Biochemist: A helical methionine sits at the centre of this nanobody's site on an Escherichia coli metal-binding protein.

The target is: MKTGPLNESELEWLDDILTKYNTDHAILDVAELDGLLTAVLSSPQEIEPAQWLVAVWGGADYVPRWASEKEMTRFMNLAFQHMADTAERLNEFPEQFEQLFGLREVDGSELTIVEEWCFGYMRGVALSD

The starting nanobody, numbered sequentially along its chain, is: QVQLQESGGGLVQAGGSLRLSCAASGNIDNILATGWYRQAPGKERELVAGITSGGSTRYADSVKGRFTISRDNAKNTVYLQMNSLKPEDTAVYYCAVLRLDTSGDYTVEPYWGQGTQVTVSS

The predicted pose of the binder on its target:
Amino acid sequence: MKTGPLNESELEWLDDILTKYNTDHAILDVAELDGLLTAVLSSPQEIEPAQWLVAVWGGADYVPRWASEKEMTRFMNLAFQHMADTAERLNEFPEQFEQLFGLREVDGSELTIVEEWCFGYMRGVALSD
Amino acid sequence: QVQLQESGGGLVQAGGSLRLSCAASGNIDNILATGWYRQAPGKERELVAGITSGGSTRYADSVKGRFTISRDNAKNTVYLQMNSLKPEDTAVYYCAVLRLDTSGDYTVEPYWGQGTQVTVSS
């Protein structure tokens, strides 16, 4: 697993895979994935990868029948890489949270957050007690 | 700190309706979204419906077409209109708001209501 932020091509690939296997139960895009993973990382309880990976798809019944093992493995590797990068940024560079989603400084300024991110976060909150 | 006051739960016959309310007070700046969750005994907590500050809504598949989430900004209140209720809808319903805290690190924090019981009899 490589480290650091996903590049634009990797983010596009994740969006494409989420679209390819989209259902009414699954998250829509990378912004929603980011919101989900941020909620998992912020949880006071440890959330196991099996739990949040299933939550991406909306339940065990909706996990994709992957076209190949390589496709599944790449999805998991990129999701874990993004999670690790998000954890690092939340600890060391909290202002970079704003850069990913166009947030502005809050004191006296407008705040903009991608609505998909919020739905991802709300999904992740359900995983903790 | 955000305080949430839930109301509207109760006992209703199958096919009936209830309207849940979640009134927010306190430090309500930077509320990003509000969600209604439910938990039945022995089951995992489920996000039922959510509404963002921009007004976008989403619903669990099991409630689509029957439940409607809405917001009254003047009252700082989010509603869940529950129609065509089924015994499977029986649960404790919780509202939660997501608030962005920017006073130090930028964090998102959920604040929960205490829950309201909905019981749907056959």
């Amino acid at each position: 697993m490589k480290t650091g932020p996903l590049n634009e091509s990797e983010l596009e690939w994740l969006d494409d895979i989420l679209t390819k296997y989209n259902t009414d139960h699954a998250i829509l895009d990378v912004a929603e994935l980011d919101g989900l993973l941020t909620a998992v990382l912020s949880s006071p309880q440890e959330i196991e990868p099996a739990q949040w990976l299933v939550a991406v798809w909306g339940g065990a019944d909706y996990v994709p029948r992957w076209a190949s093992e390589k496709e599944m493995t790449r999805f998991m590797n990129l999701a874990f890489q993004h999670m690790a990068d998000t954890a690092e940024r939340l600890n060391e560079f909290p202002e970079q949270f704003e850069q990913l989603f166009g947030l502005r400084e809050v004191d006296g300024s407008e705040l903009t957050i991608v609505e998909e991110w919020c739905f991802g976060y709300m999904r992740g909150v359900a995983l903790s007690d | 700190q955000v305080q949430l006051q839930e109301s509207g739960g109760g006992l209703v016959q199958a096919g009936g309706s209830l309207r849940l309310s979640c009134a927010a007070s306190g430090n309500i700046d930077n509320i990003l979204a509000t969600g209604w969750y439910r938990q039945a005994p022995g089951k995992e907590r489920e996000l039922v419906a959510g509404i963002t500050s921009g007004g976008s809504t989403r619903y669990a598949d099991s409630v689509k077409g029957r439940f409607t989430i809405s917001r009254d900004n003047a009252k700082n209140t989010v509603y869940l209109q529950m129609n065509s209720l089924k015994p499977e809808d029986t649960a404790v319903y919780y509202c939660a708001v997501l608030r962005l805290d920017t006073s130090g690190d930028y964090t998102v924090e959920p604040y929960w209501g205490q829950g309201t019981q909905v019981t749907v009899s056959s």

Structural biologist: That is target M122, touched by binder A33, L47 and L98. All structures and binding effects here are computed estimates awaiting experimental confirmation.

Biochemist: What do the binder mutations T52->A/Y106->P do?

Structural biologist: T52 in CDR2 hydrogen-bonds to target E115 and touches F119; Y106 in CDR3 meets target E98. The predicted effect is neutral, so the start remains our reference, the design to build on and beat. P106 spreads over target P94, E95, F97 and E98, and binder G55's backbone bonds to E115, perhaps offsetting the lost hydroxyl.

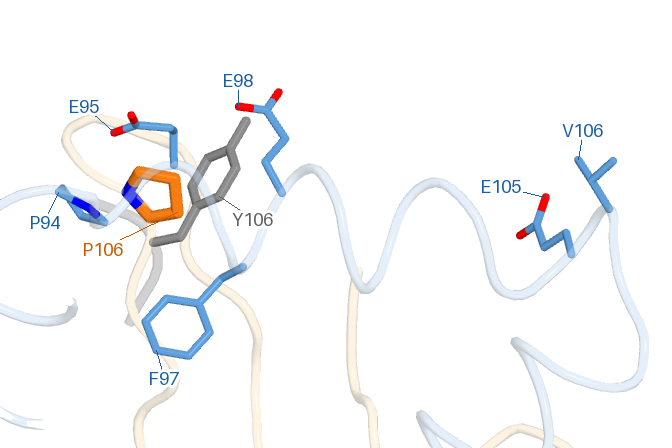
Y106->P (old side chain gray, new orange) beside target P94, E95, F97 and E98 (blue). Dashes in these pictures mark polar contacts in a single prediction; only those that persist from model to model count as bonds in the text.

Biochemist: And T52->Y/R58->A?

Structural biologist: T52 holds target E115, while R58, also in CDR2, salt-bridges target E32 and rests against L28 and F119. The predicted effect is strongly negative. No reliable pose emerges, so crowding and lost charge pairing are only guesses.

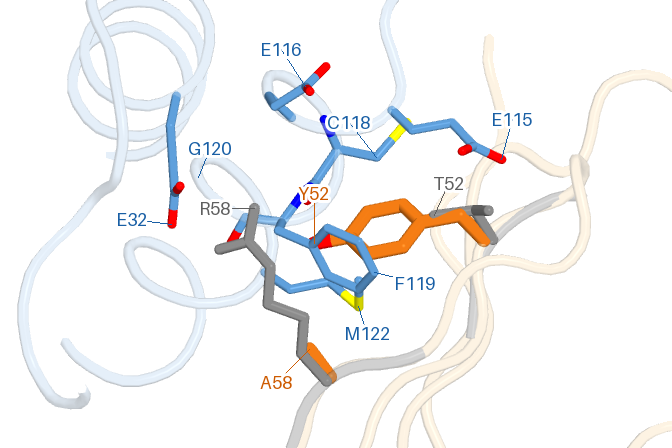
T52->Y/R58->A laid onto the reference pose, near target E32, E115 and F119.

Biochemist: What about L100->Y/Y106->P?

Structural biologist: L100 in CDR3 has no stable partner, and Y106 touches target E98. Here the predicted effect is positive, making this the reference. Both new residues reach target F97, and Y100 adds F101. Covering these aromatic rings probably helps.

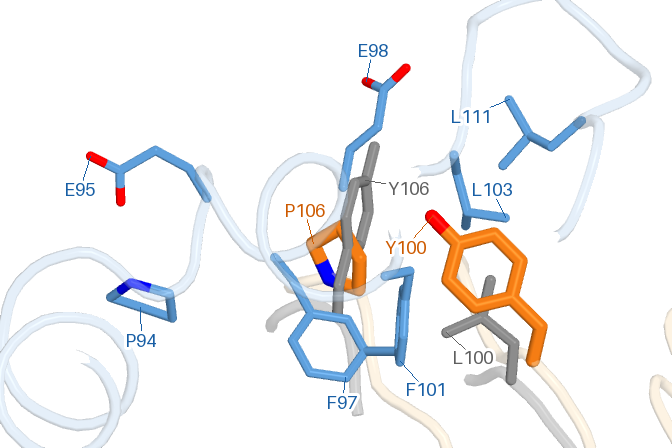
L100->Y/Y106->P near target F97, E98 and F101.

Biochemist: How does T52->S/D105->T fare?

Structural biologist: T52 contacts target E115 and F119; D105 in CDR3 touches target P94. The pair has a negative predicted effect. S52 keeps the hydrogen bond and T105 keeps P94, but S52 leaves F119 and binder P106 leaves target F97, possibly loosening the fit.

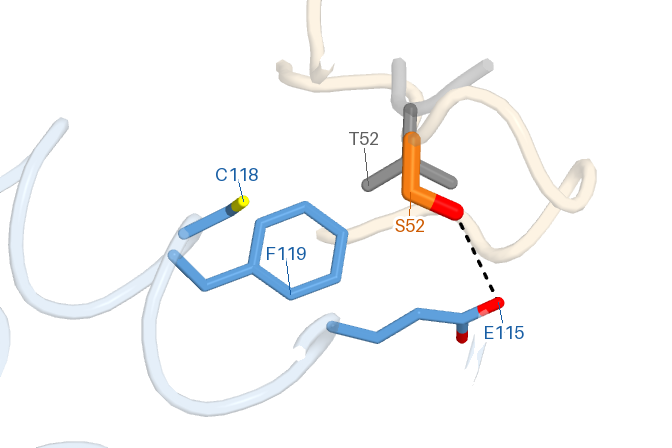
T52->S beside target E115, C118 and F119.

Biochemist: And R58->F/Y100->T?

Structural biologist: R58 pairs with target E32, and Y100 covers target F97 and F101. The predicted effect is sharply negative. F58 retains only target F119, while T100 merely grazes F101. Losing either the salt bridge or the aromatic packing could be responsible.

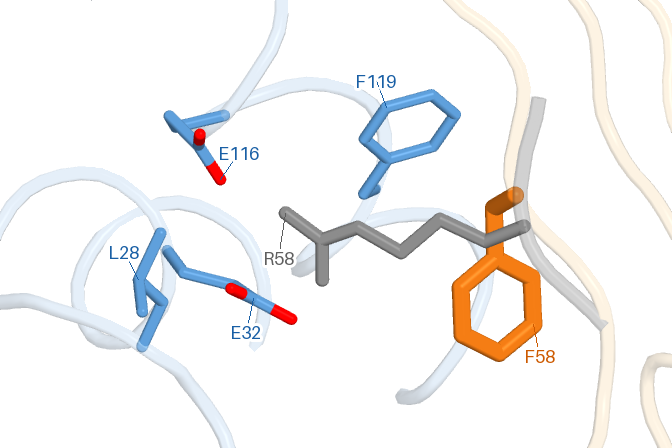
R58->F among target L28, E32 and F119.

Biochemist: What happens with G55->R/R58->N?

Structural biologist: G55 in CDR2 skims target E115, while R58 engages target E32, L28 and F119. A large negative effect is predicted. R55 gains nothing and N58 keeps only F119; a short, neutral amide presumably cannot replace arginine's reach and charge.

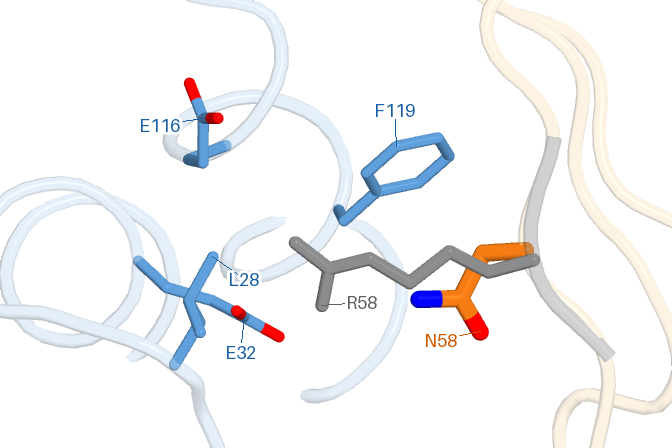
R58->N near target L28, E32 and F119.

Biochemist: And G54->E/P110->V?

Structural biologist: G54 in CDR2 hardly meets target E115; P110 in CDR3 lies against target V125. The predicted effect is positive, and this design becomes the reference. V110 keeps V125, which binder Y37 also touches now. E54 salt-bridges target R104 and contacts L111 and E115. Either patch may supply the gain.

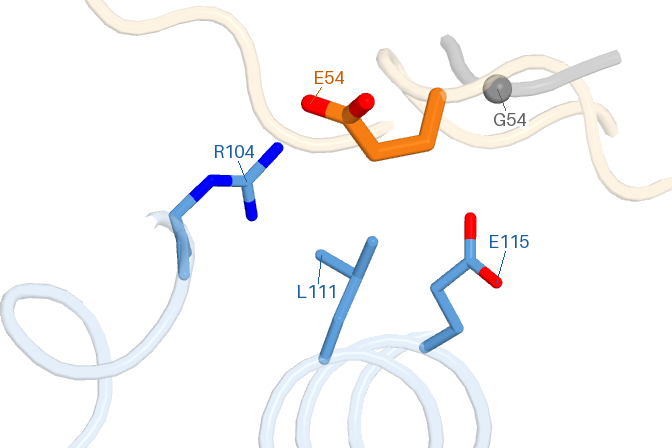
G54->E with target R104, L111 and E115.

Biochemist: What of G35->A/R58->Y?

Structural biologist: G35 in CDR1 brushes target M122, and R58 now pairs with target E32 and E116. The predicted effect comes out strongly negative. A35 settles against M122, but Y58 holds only target F119, suggesting that a ring serves this acidic patch poorly.

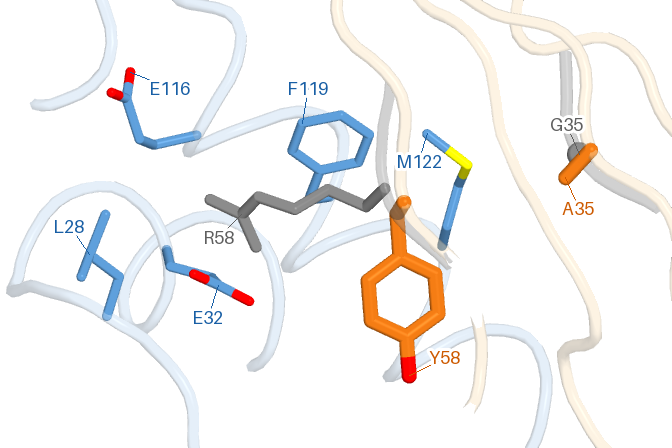
G35->A/R58->Y near target E32, E116, F119 and M122.

Biochemist: And R58->I/D105->F?

Structural biologist: R58 bridges those same glutamates; D105 rests on target P94. This predicted effect is negative. F105 keeps P94 and I58 keeps target F119, but the salt bridges vanish and binder P106 loses target P94 and F97. Both losses plausibly matter.

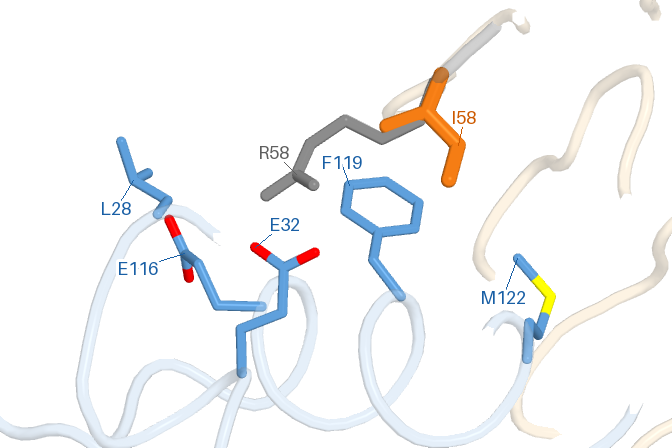
R58->I beside target E32, E116 and F119.

Biochemist: How about A33->N/Y100->L?

Structural biologist: A33 in CDR1 touches target M122. Y100 contacts target F97 and F101 and bonds to E98's backbone. The predicted effect is heavily negative. L100 keeps the rings but cannot make that bond, while N33 puts a polar amide against target C118 and M122, perhaps unfavourably.

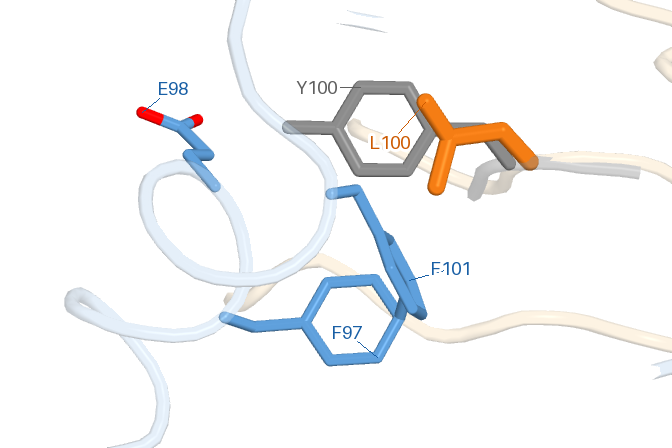
Y100->L with target F97, E98 and F101.

Biochemist: And T52->I/S53->G?

Structural biologist: These CDR2 hydroxyls bond to target E115 and R104, respectively. Replacing them has a negative predicted effect. I52 touches target E115, C118 and F119, G53 makes little contact, and binder S56 also loses its bond to E115. Extra packing apparently fails to repay the polar losses.

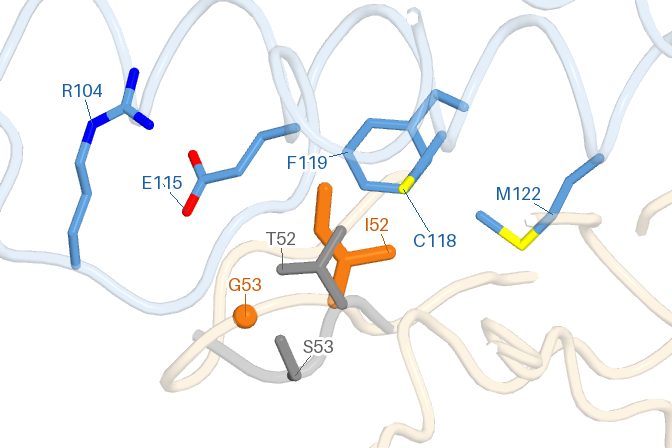
T52->I/S53->G near target R104, E115, C118 and F119.

Biochemist: What does R99->Q/P106->N do?

Structural biologist: Binder R99 in CDR3 has no lasting contact, while P106 sits on target P94, F97 and E98. The predicted effect is positive, so both mutations join the reference. Binder Q99 stays unengaged, but N106 hydrogen-bonds to target F97's backbone and, through its own backbone, to target P94 and Q99. Unlike proline, asparagine has a backbone NH to donate, which may suit this loop.

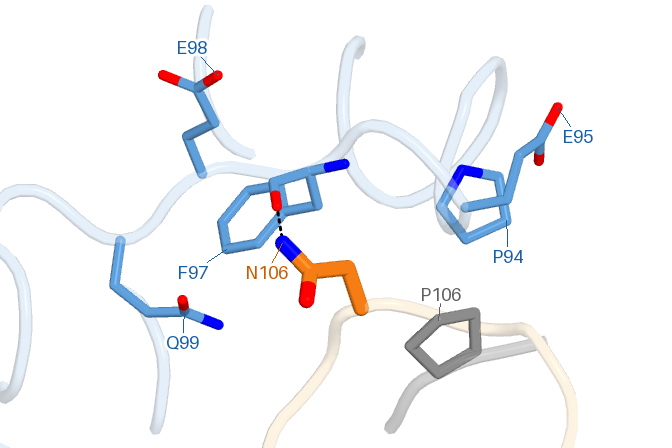
P106->N along target P94, F97 and Q99.

Biochemist: And G35->V/G50->Y?

Structural biologist: Both glycines lightly touch target M122, and G50 in CDR2 also skims target F119. The predicted effect is strongly negative. The complex has no dependable pose, possibly because larger side chains do not fit against the helix.

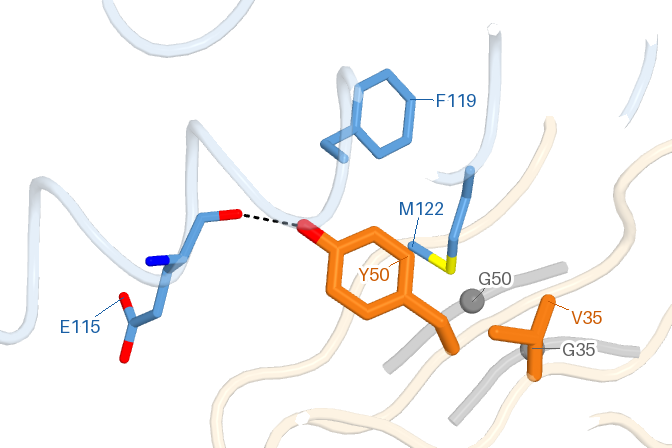
G35->V/G50->Y near target E115, F119 and M122.

Biochemist: What about G50->K/L98->F?

Structural biologist: G50 borders that helix, and L98 in CDR3 nestles among target C118, Y121 and M122. Again, a large negative effect is predicted. The binder's placement is uncertain, so overfilling the space around M122 is just a hypothesis.

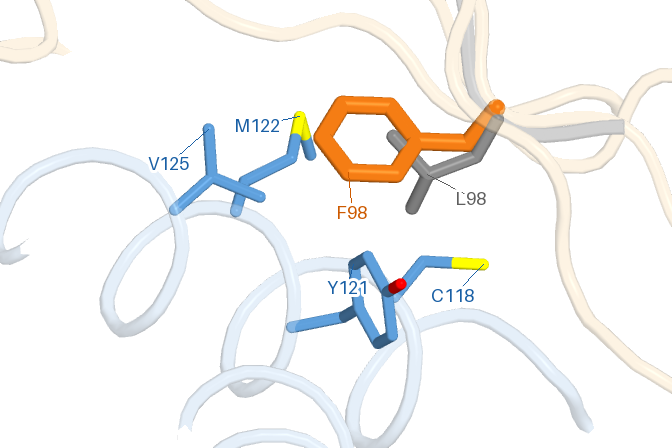
L98->F laid onto the reference pose, with target C118, Y121, M122 and V125.

Biochemist: And T52->L/Y100->K?

Structural biologist: T52 lies against target E115 and F119; Y100 now bonds to target Q99 and touches F101. Their replacement has a sharply negative predicted effect. L52 adds target C118, but K100 finds no consistent partner. Lysine probably suits the aromatic patch poorly, though leucine's bulk may contribute.

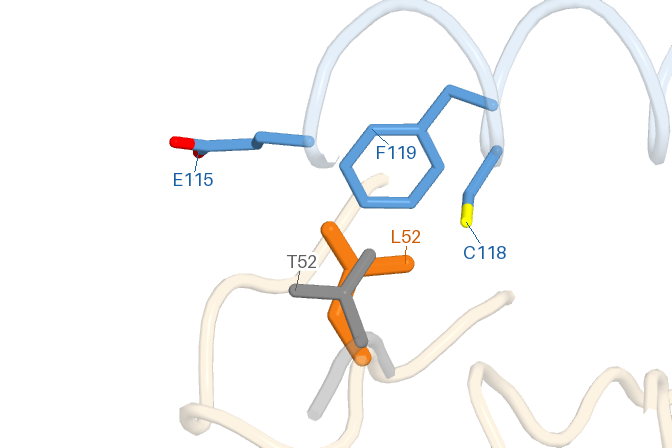
T52->L beside target E115, C118 and F119.

Biochemist: How does G35->Y/R58->Y fare?

Structural biologist: G35 grazes target M122, and R58 pairs with target E32. The predicted effect is negative and large. With no trustworthy pose, contacts cannot explain it.

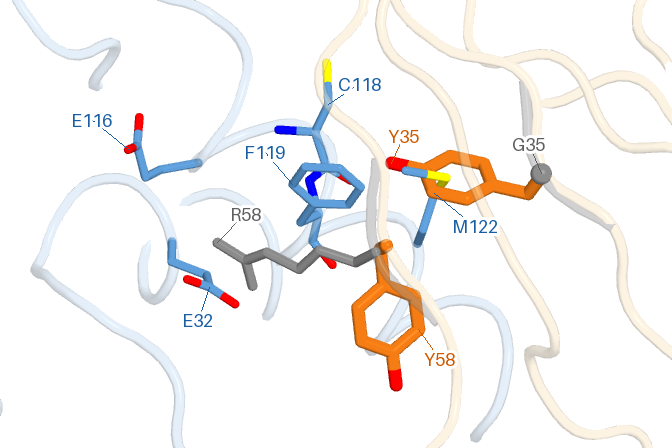
G35->Y/R58->Y laid onto the reference pose, near target E32, F119 and M122.

Biochemist: And R58->Y/N106->Y?

Structural biologist: R58 holds target E32, while N106 bonds to target P94, F97 and Q99. A strongly negative effect is predicted. Y58 keeps only target F119, and Y106 scarcely reaches target F97 and E98, so the lost polar contacts are the likely cost.

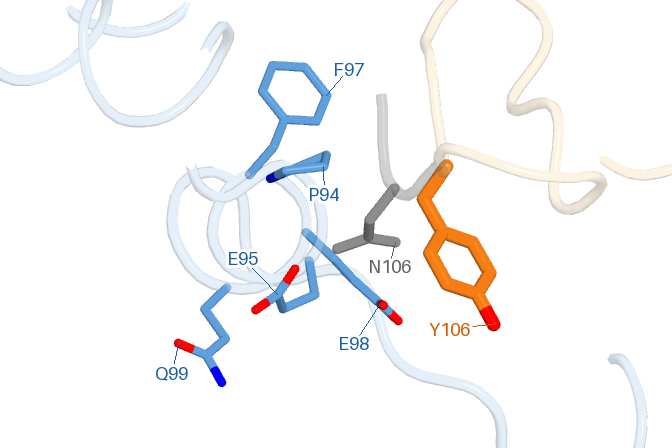
N106->Y beside target P94, F97, E98 and Q99.

Biochemist: Which design is best overall?

Structural biologist: The reference carrying G54->E/R99->Q/L100->Y/Y106->N/P110->V. Against the start its predicted effect is strongly positive, and its interface is confidently modelled.

Its sequence is: QVQLQESGGGLVQAGGSLRLSCAASGNIDNILATGWYRQAPGKERELVAGITSEGSTRYADSVKGRFTISRDNAKNTVYLQMNSLKPEDTAVYYCAVLQYDTSGDNTVEVYWGQGTQVTVSS

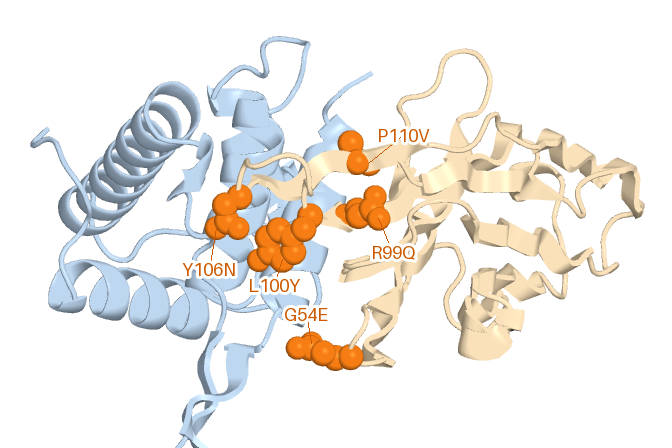
The final complex, target pale blue and binder pale orange, with side chains changed from the start as orange spheres.

Biochemist: So what does this target want from a binder?

Structural biologist: The mutations come in pairs, so individual roles are inferred. The predictions favour a snug, nonpolar fit around target M122, supplied by binder A33, Y37, L47 and L98, with glycines at 35 and 50. In CDR2 they favour arginine at 58 for target E32, compact threonine at 52, serine at 56 for target E115, and glutamate at 54, which ends up bonding to the backbone of target V114 and E115 instead of pairing with R104. In CDR3 they favour tyrosine at 100 and asparagine at 106, offering packing and hydrogen bonds to the target stretch from P94 to F101. They argue against replacing binder R58 or Y100, or adding bulk at 35, 50 or 52.